A tryptophan on a β-strand, flanked by methionine and leucine side chains, marks the binding site on this DUF4136 domain-containing protein from Chryseobacterium. The minibinder lays two helices across the strands and nearby loops. All structures and outcomes here are computed, so each statement about binding is a prediction, not a measurement.

Target: MKTTLIFILGSILVLFSCKAQDKKIDPKVVIPFIESYIDFKNKEHYVNVSDNILIVGASKIQNETKYWLNVYFMNPELMSGFKYTKVYKLYNYRIIIDEALDETIMLKNAFKNIQEIPYENFNLASYPFSYNTSMWLLTFNYKNEVIQVSPQEKAETIKNILEKKGIKFSKDYEE

Starting binder: MSFEEAELKMKLRKFDRKVKGVENLLKKKLESGEITPEELKKIIKLLLEIIIDFFEEILPFLKFMRRKKKQ

Predicted starting complex, target first:
């Protein structure tokens, strides 16, 4: 009976330790990736695109140890098509997390120190013309190492910008 | 699922969310009972922008995927 009790208590402790070890990742890649996207899009147009809303989304594929992260600008009149609860401000840009995707908690953790602001949905009376809303996407692992980036034709540019911001690329990085 | 398939899914999701946004705008205006010709024109412009952006982003990707499968 003592041996059985020890195994039961040991199993409970292991389960509790595993649960504590499943803490949220600190996704250090997120903010630098967003900043890189903003900086690139501003230079591409020579105009400030801050009238658009920045959409950030993340998901975890097939219970693997890696994450998908995407970012793109969106016409603010279309925001009712998204599920979100908070608006963040980074510099002059309004950012929302796409909360219909399954890594919302991870992204909210990445934004812990980013200012939250009130946001009102636009109506048809406000219609900023959307430009350059093409998506950037990357994958990264639990070590915050980048594995792949998209679009492929911009991958080297994205890599150079991210490396200057201190982001590491995995030895398994695929061009 | 491959990286390219996941990329396509995320791009299609963006398009779906844009379309949903336009649907919600139109629904809200129809519920109010008042839609002006200018508001309708804006909605049509939004739909055209969504279609154009979708093909500009997706078409080059599909051409790349077709070449890759041919090899």
């Amino acid at each position: 009976m003592k041996t059985t009790l020890i195994f039961i208590l040991g199993s409970i402790l292991v389960l509790f330790s595993c649960k504590a070890q499943d803490k949220k990742i600190d996704p250090k890649v997120v903010i630098p990736f967003i900043e890189s996207y903003i900086d690139f899009k501003n230079k591409e147009h020579y105009v400030n695109v801050s009238d658009n809303i920045l959409i950030v989304g993340a998901s975890k594929i097939q219970n693997e140890t890696k994450y998908w992260l995407n970012v793109y600008f969106m016409n603010p009149e279309l925001m009712s098509g998204f599920k979100y609860t908070k608006v963040y401000k980074l510099y002059n840009y309004r950012i929302i997390i796409d909360e219909a995707l399954d890594e919302t908690i991870m992204l909210k953790n990445a934004f812990k120190n980013i200012q939250e602001i009130p946001y009102e949905n636009f109506n048809l009376a406000s219609y900023p013309f959307s430009y350059n809303t093409s998506m950037w996407l990357l994958t990264f692992n639990y070590k915050n190492e980048v594995i792949q980036v998209s679009p492929q034709e911009k991958a080297e540019t994205i890599k150079n910008i991210l490396e200057k911001k201190g982001i590491k690329f995995s030895k398994d990085y695929e061009e | 699922m491959s990286f390219e398939e996941a990329e396509l899914k995320m791009k299609l999701r963006k398009f779906d969310r844009k379309v949903k946004g336009v649907e919600n705008l139109l629904k809200k205006k129809l519920e109010s009972g008042e839609i002006t010709p200018e508001e309708l024109k804006k909605i049509i412009k939004l739909l055209l922008e969504i279609i154009i952006d979708f093909f500009e982003e997706i078409l080059p990707f599909l051409k790349f995927m077709r070449r890759k499968k041919k090899q």

The first design swaps Met10→Asn and Arg17→Gly in the binder's first helix, and predicted binding is about unchanged. Met10 rests on the target's Met135; Asn10 also reaches Trp68 and Leu137 and hydrogen-bonds to Asn70. Glycine gives up most of Arg17's packing on target Phe82. A gain may be offsetting a loss, and the starting binder remains the current lead.

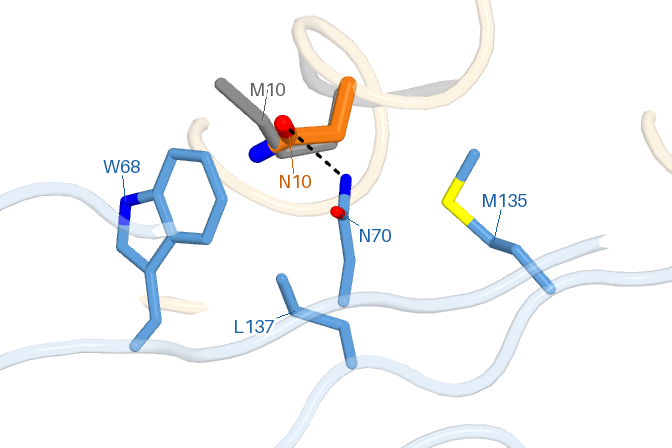
Met10→Asn near Trp68, Asn70, Met135 and Leu137, with the old side chain gray, the new one orange and target residues blue. In every panel, a dashed line is a polar contact in that particular model; some don't hold up in repeat predictions, and the text doesn't count them.

Lys29→Tyr and Glu49→Trp leave the modelled complex about as stable as before. Position 29 has no lasting contact with the target either way. On the second helix, Trp49 lies against target Phe129, where glutamate only grazed Ser130, but this aromatic pairing brings no evident benefit.

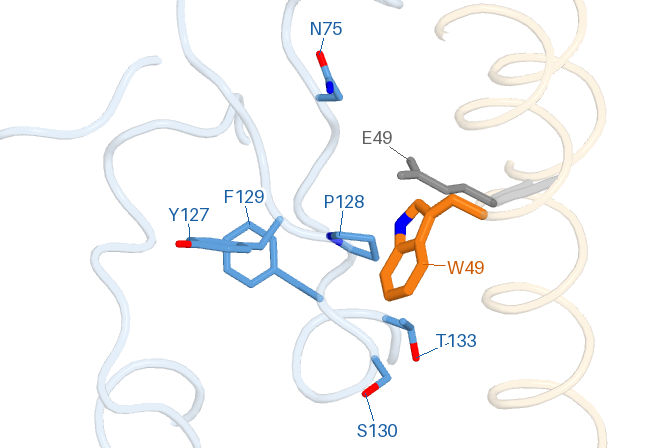
Glu49→Trp near the target's Tyr127, Phe129 and Ser130.

With Arg13→Ile, Asn24→Glu and Phe64→Ile, the binder is predicted to bind far more weakly. Arg13 forms a salt bridge with target Asp98 and leans on Leu101, and isoleucine does neither. Glu24 touches target Ser80 but lacks asparagine's hydrogen bond to its backbone, while Ile64 loses a faint contact with Gln152. The missing polar bonds are plausible causes, though no swap is isolated.

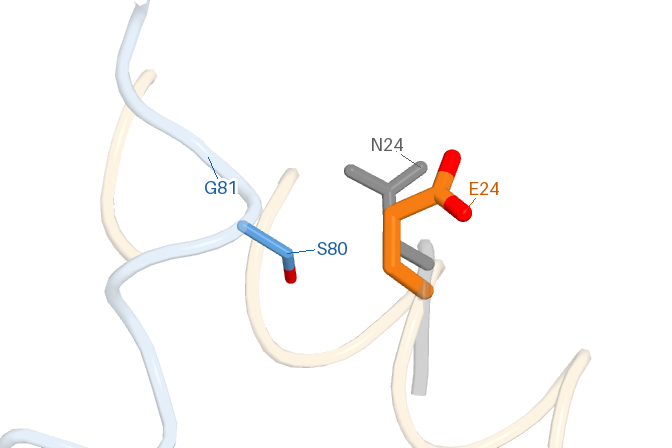
Asn24→Glu beside the target's Ser80 and Gly81.

Arg17→Asn with Asn24→His makes no real difference to predicted binding. Asn17 stays against target Phe82 and hydrogen-bonds to Tyr72 and Asp98. His24 still bonds to Ser80 and also touches Gly81. Both positions seem to accept other side chains that can donate hydrogen bonds.

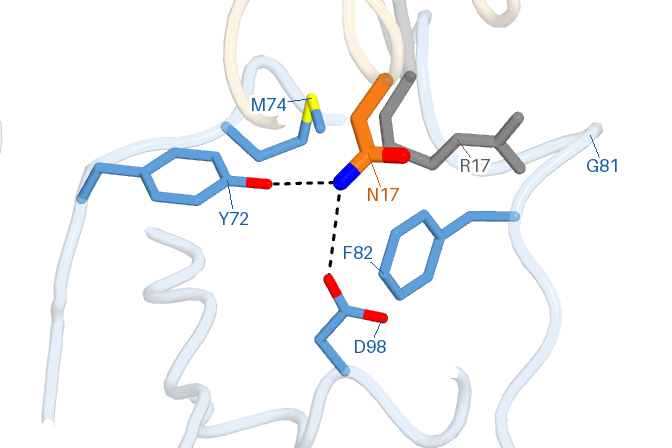
Arg17→Asn among the target's Tyr72, Phe82 and Asp98.

The next design carries Ala6→Gly and Phe64→Leu and is about as likely to bind, by the model. Glycine removes the methyl group resting on target Trp68, and Leu64 skims Gln152 much as phenylalanine does. That small contact with the tryptophan appears dispensable.

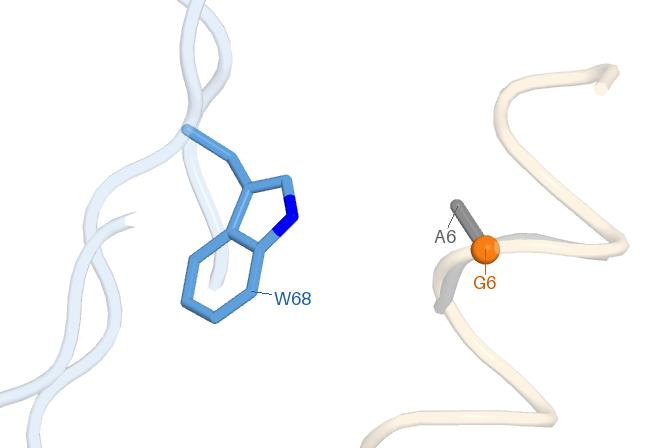
Ala6→Gly next to the target's Trp68.

Together, Phe3→His, Lys42→Arg and Lys63→Arg are predicted to stabilize the complex, and this design becomes the current lead. Phe3 lies across the target strands at Leu137, Thr139 and Gln148 through Ser150. Histidine keeps a flat ring there, and its nitrogens add hydrogen bonds to Thr139 and Ser150, which suits a patch mixing hydrocarbon with hydroxyls. Arg42 trades lysine's packing on target Tyr127 for a salt bridge with Glu77, while Arg63 has no steady partner. Nearby, binder Glu4 gains a hydrogen bond to Gln148. The new polar bonds probably help, but their shares cannot be separated.

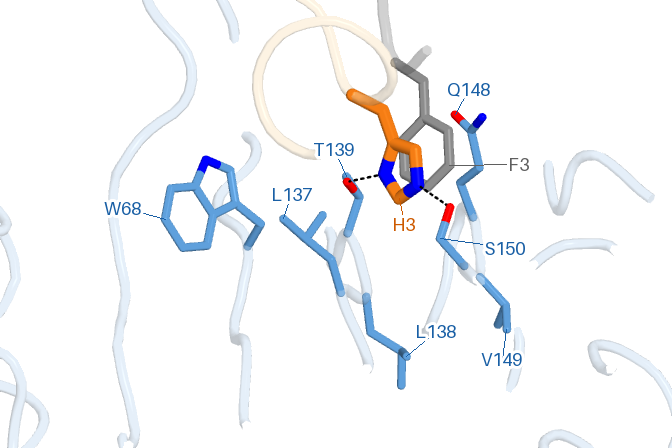
Phe3→His against the target's Leu137, Thr139, Gln148 and Ser150.

Lys14→Arg and Lys18→Ile hold predicted binding level with the current lead. Arg14 keeps the packing on target Tyr72 and Met135 but drops the hydrogen bond to Thr133's backbone. Ile18 extends from Met74 to Phe82 and Tyr131, and this extra nonpolar contact may compensate. Binder Glu57 also loses its bond to Met135's backbone.

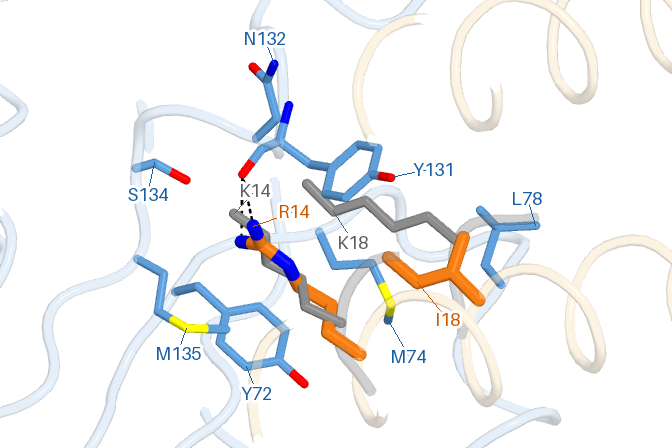
Lys14→Arg and Lys18→Ile near the target's Tyr72, Met74, Tyr131 and Met135.

A design combining Met10→Asn, Ile52→Gln and Pro60→Glu is predicted to bind more tightly and takes over as the current lead. Asn10 gives up methionine's reach to target Leu101 but keeps Trp68, Met135 and Leu137, and turns simple packing on Asn70 into a hydrogen bond. Position 52 remains out of contact. Glu60 settles on target Pro151 and Glu153, despite sharing the latter's charge, and binder Arg63 now forms a salt bridge with Glu153. Removing a proline may also steady the second helix. Since Asn10 brought no net gain alongside Gly17, it cannot simply be given the credit.

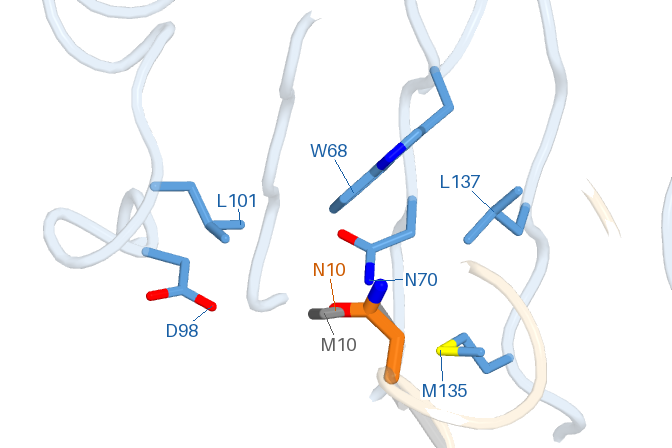
Met10→Asn among the target's Trp68, Asn70, Met135 and Leu137.

Predicted stability stays much the same after Lys45→Arg, Glu60→Asp and Phe64→Tyr. Position 45 has no stable contact, and Tyr64 rests on target Gln152 as phenylalanine does. The shorter Asp60 loses its packing yet remains near Glu153's negative charge, and Arg63's salt bridge disappears. The contacts do not explain why this costs so little.

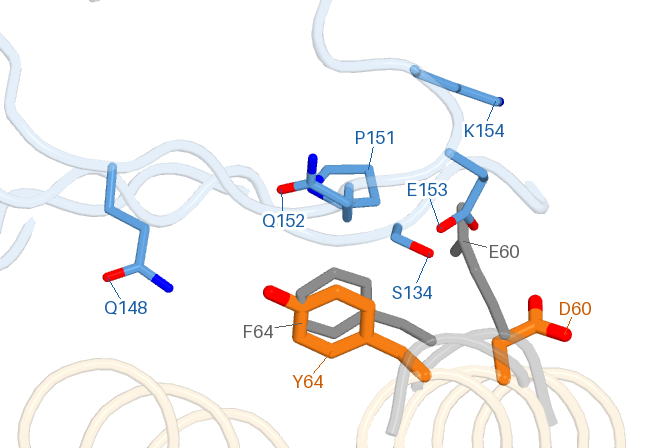
Glu60→Asp and Phe64→Tyr by the target's Pro151, Gln152 and Glu153.

Glu7→Lys and Glu49→Gln are predicted to destabilize the complex. Glu7 hydrogen-bonds to target Ser150, whereas lysine, unable to accept a hydrogen bond, merely lies against it. Binder His3 also loses touch with Val149, and Glu57 with Met135's backbone. Position 49 has only a marginal contact to lose, so position 7 is the likelier cause.

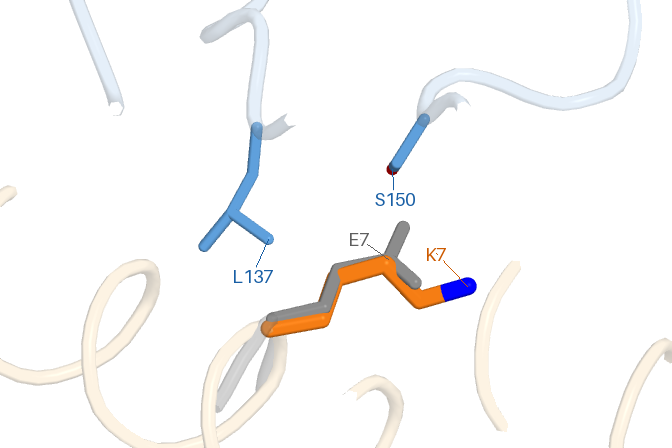
Glu7→Lys beside the target's Leu137 and Ser150.

The swaps Glu7→Ala, Arg17→Leu and Glu56→Ala make the binder less likely to bind, by the model. Alanine cannot bond to target Ser150. In the current lead, Arg17 pairs with Asp98, hydrogen-bonds to Tyr72 and covers Met74 and Phe82; leucine retains only Phe82. Position 56 makes no steady contact, and Arg63's salt bridge is lost. Earlier designs tolerate glycine and asparagine at 17, which casts some suspicion on position 7, although those designs carry different surrounding residues.

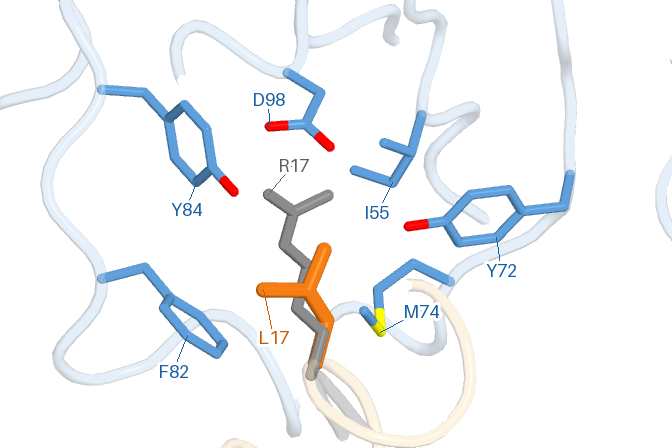
Arg17→Leu near the target's Tyr72, Met74, Phe82 and Asp98.

Next come Arg42→Tyr, Ile50→Tyr and Glu60→Tyr, and the design is predicted to bind more weakly. Tyr42 replaces the salt bridge to target Glu77 with a hydrogen bond and packing that extends to Leu124. Tyr50 bonds to Asn75 and rests on Leu78, while Tyr60 touches Glu153 but leaves Pro151. Binder Arg63 and Glu57 lose their polar links too. The added aromatic surface apparently cannot make up for the charged interactions it displaces.

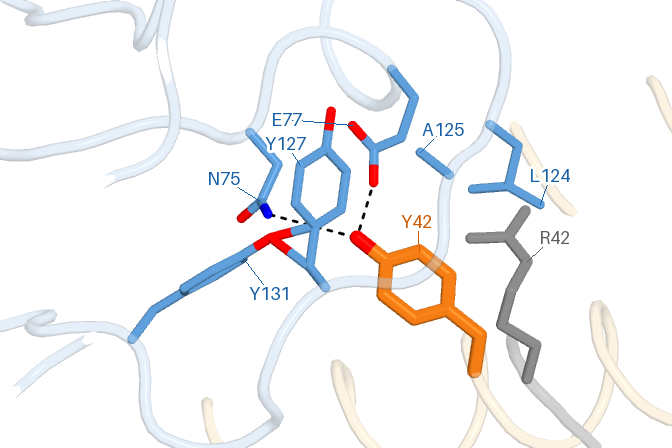
Arg42→Tyr by the target's Glu77 and Leu124.

Glu7→Asp and Phe64→Met give tighter predicted binding, making this design the current lead. Aspartate keeps the hydrogen bond to target Ser150 with a shorter, less flexible side chain. Met64 takes over the packing on Gln152, and binder Glu60 now hydrogen-bonds to Gln152's backbone and no longer crowds Glu153. Relief of that repulsion may contribute, and either swap could be responsible.

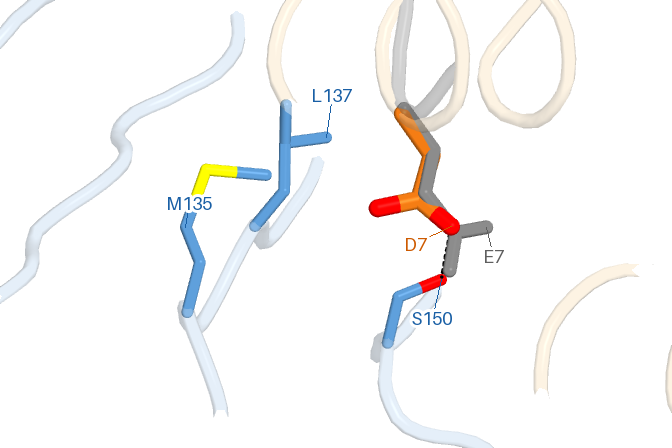
Glu7→Asp near the target's Met135, Leu137 and Ser150.

With Val22→Asn, Leu25→Lys and Glu49→Asp, the predicted likelihood of binding hardly moves. Asn22 sits closer to target Leu78, Lys25 converts packing on Glu77 into a salt bridge, and Asp49 loses glancing contacts with Phe129 and Tyr131. Elsewhere, binder Asp7 and Glu60 lose their hydrogen bonds, perhaps cancelling any gain.

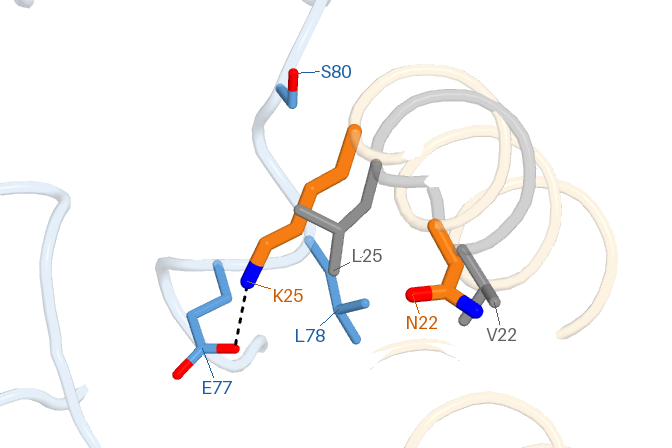
Leu25→Lys and Val22→Asn beside the target's Glu77, Leu78 and Ser80.

Lys11→Glu paired with Lys14→Ile is predicted to destabilize the complex. Both new side chains touch target Met135, and Ile14 keeps Tyr72, but it cannot bond to Thr133's backbone. Binder Lys18 and Glu57 lose their backbone bonds to Phe73 and Met135, and Glu60 again sits near Glu153. Arg14 also lacked the Thr133 bond at no net cost, so the wider disruption or the loss of positive charge may matter more.

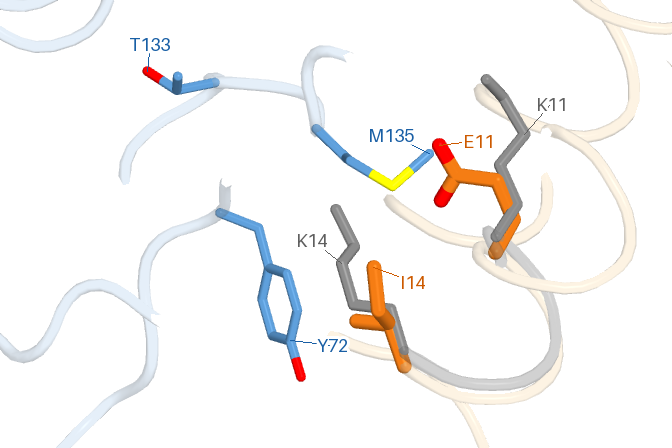
Lys14→Ile and Lys11→Glu near the target's Tyr72, Thr133 and Met135.

The best design overall is the one that introduces Asp7 and Met64. It also carries His3, Asn10, Arg42, Gln52, Glu60 and Arg63, and is predicted to bind far more tightly than the starting binder, with a confidently modelled interface.

Final binder: MSHEEADLKNKLRKFDRKVKGVENLLKKKLESGEITPEELKRIIKLLLEIIQDFFEEILEFLRMMRRKKKQ

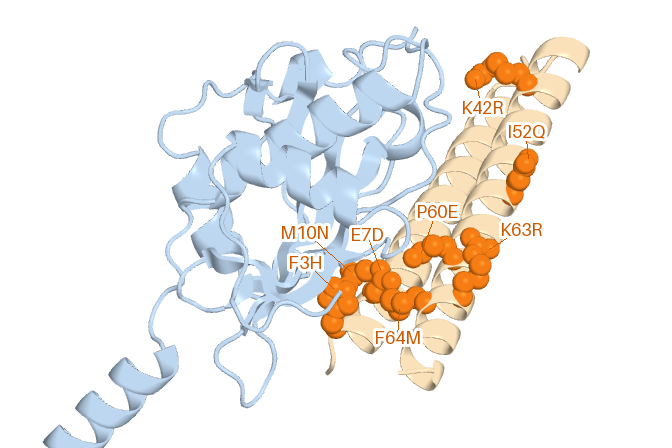
The final complex, with the target pale blue, the binder pale orange and side chains that differ from the start as orange spheres.

For this target, the predictions favor side chains that pack and make polar bonds at once. The binder's first helix does best with a hydrogen-bonding ring at 3 for target Thr139 and Ser150, a carboxylate at 7 for Ser150, and an amide at 10 between Trp68 and Asn70. Arginine at 13 suits target Asp98, a positive side chain at 14 suits the Tyr72 region, and a hydrogen-bond donor at 24 suits Ser80. Position 17 is more forgiving, although arginine engages its surroundings well.

On the second helix, the predictions favor arginines at 42 and 63 facing target Glu77 and Glu153, with Glu60 and Met64 along Pro151 and Gln152. Swaps at 29, 45 and 49 offer no evident gain. These preferences all come from grouped swaps, but they argue against removing the acid at 7, putting isoleucine at 13 or 14, or trading salt bridges for aromatic bulk.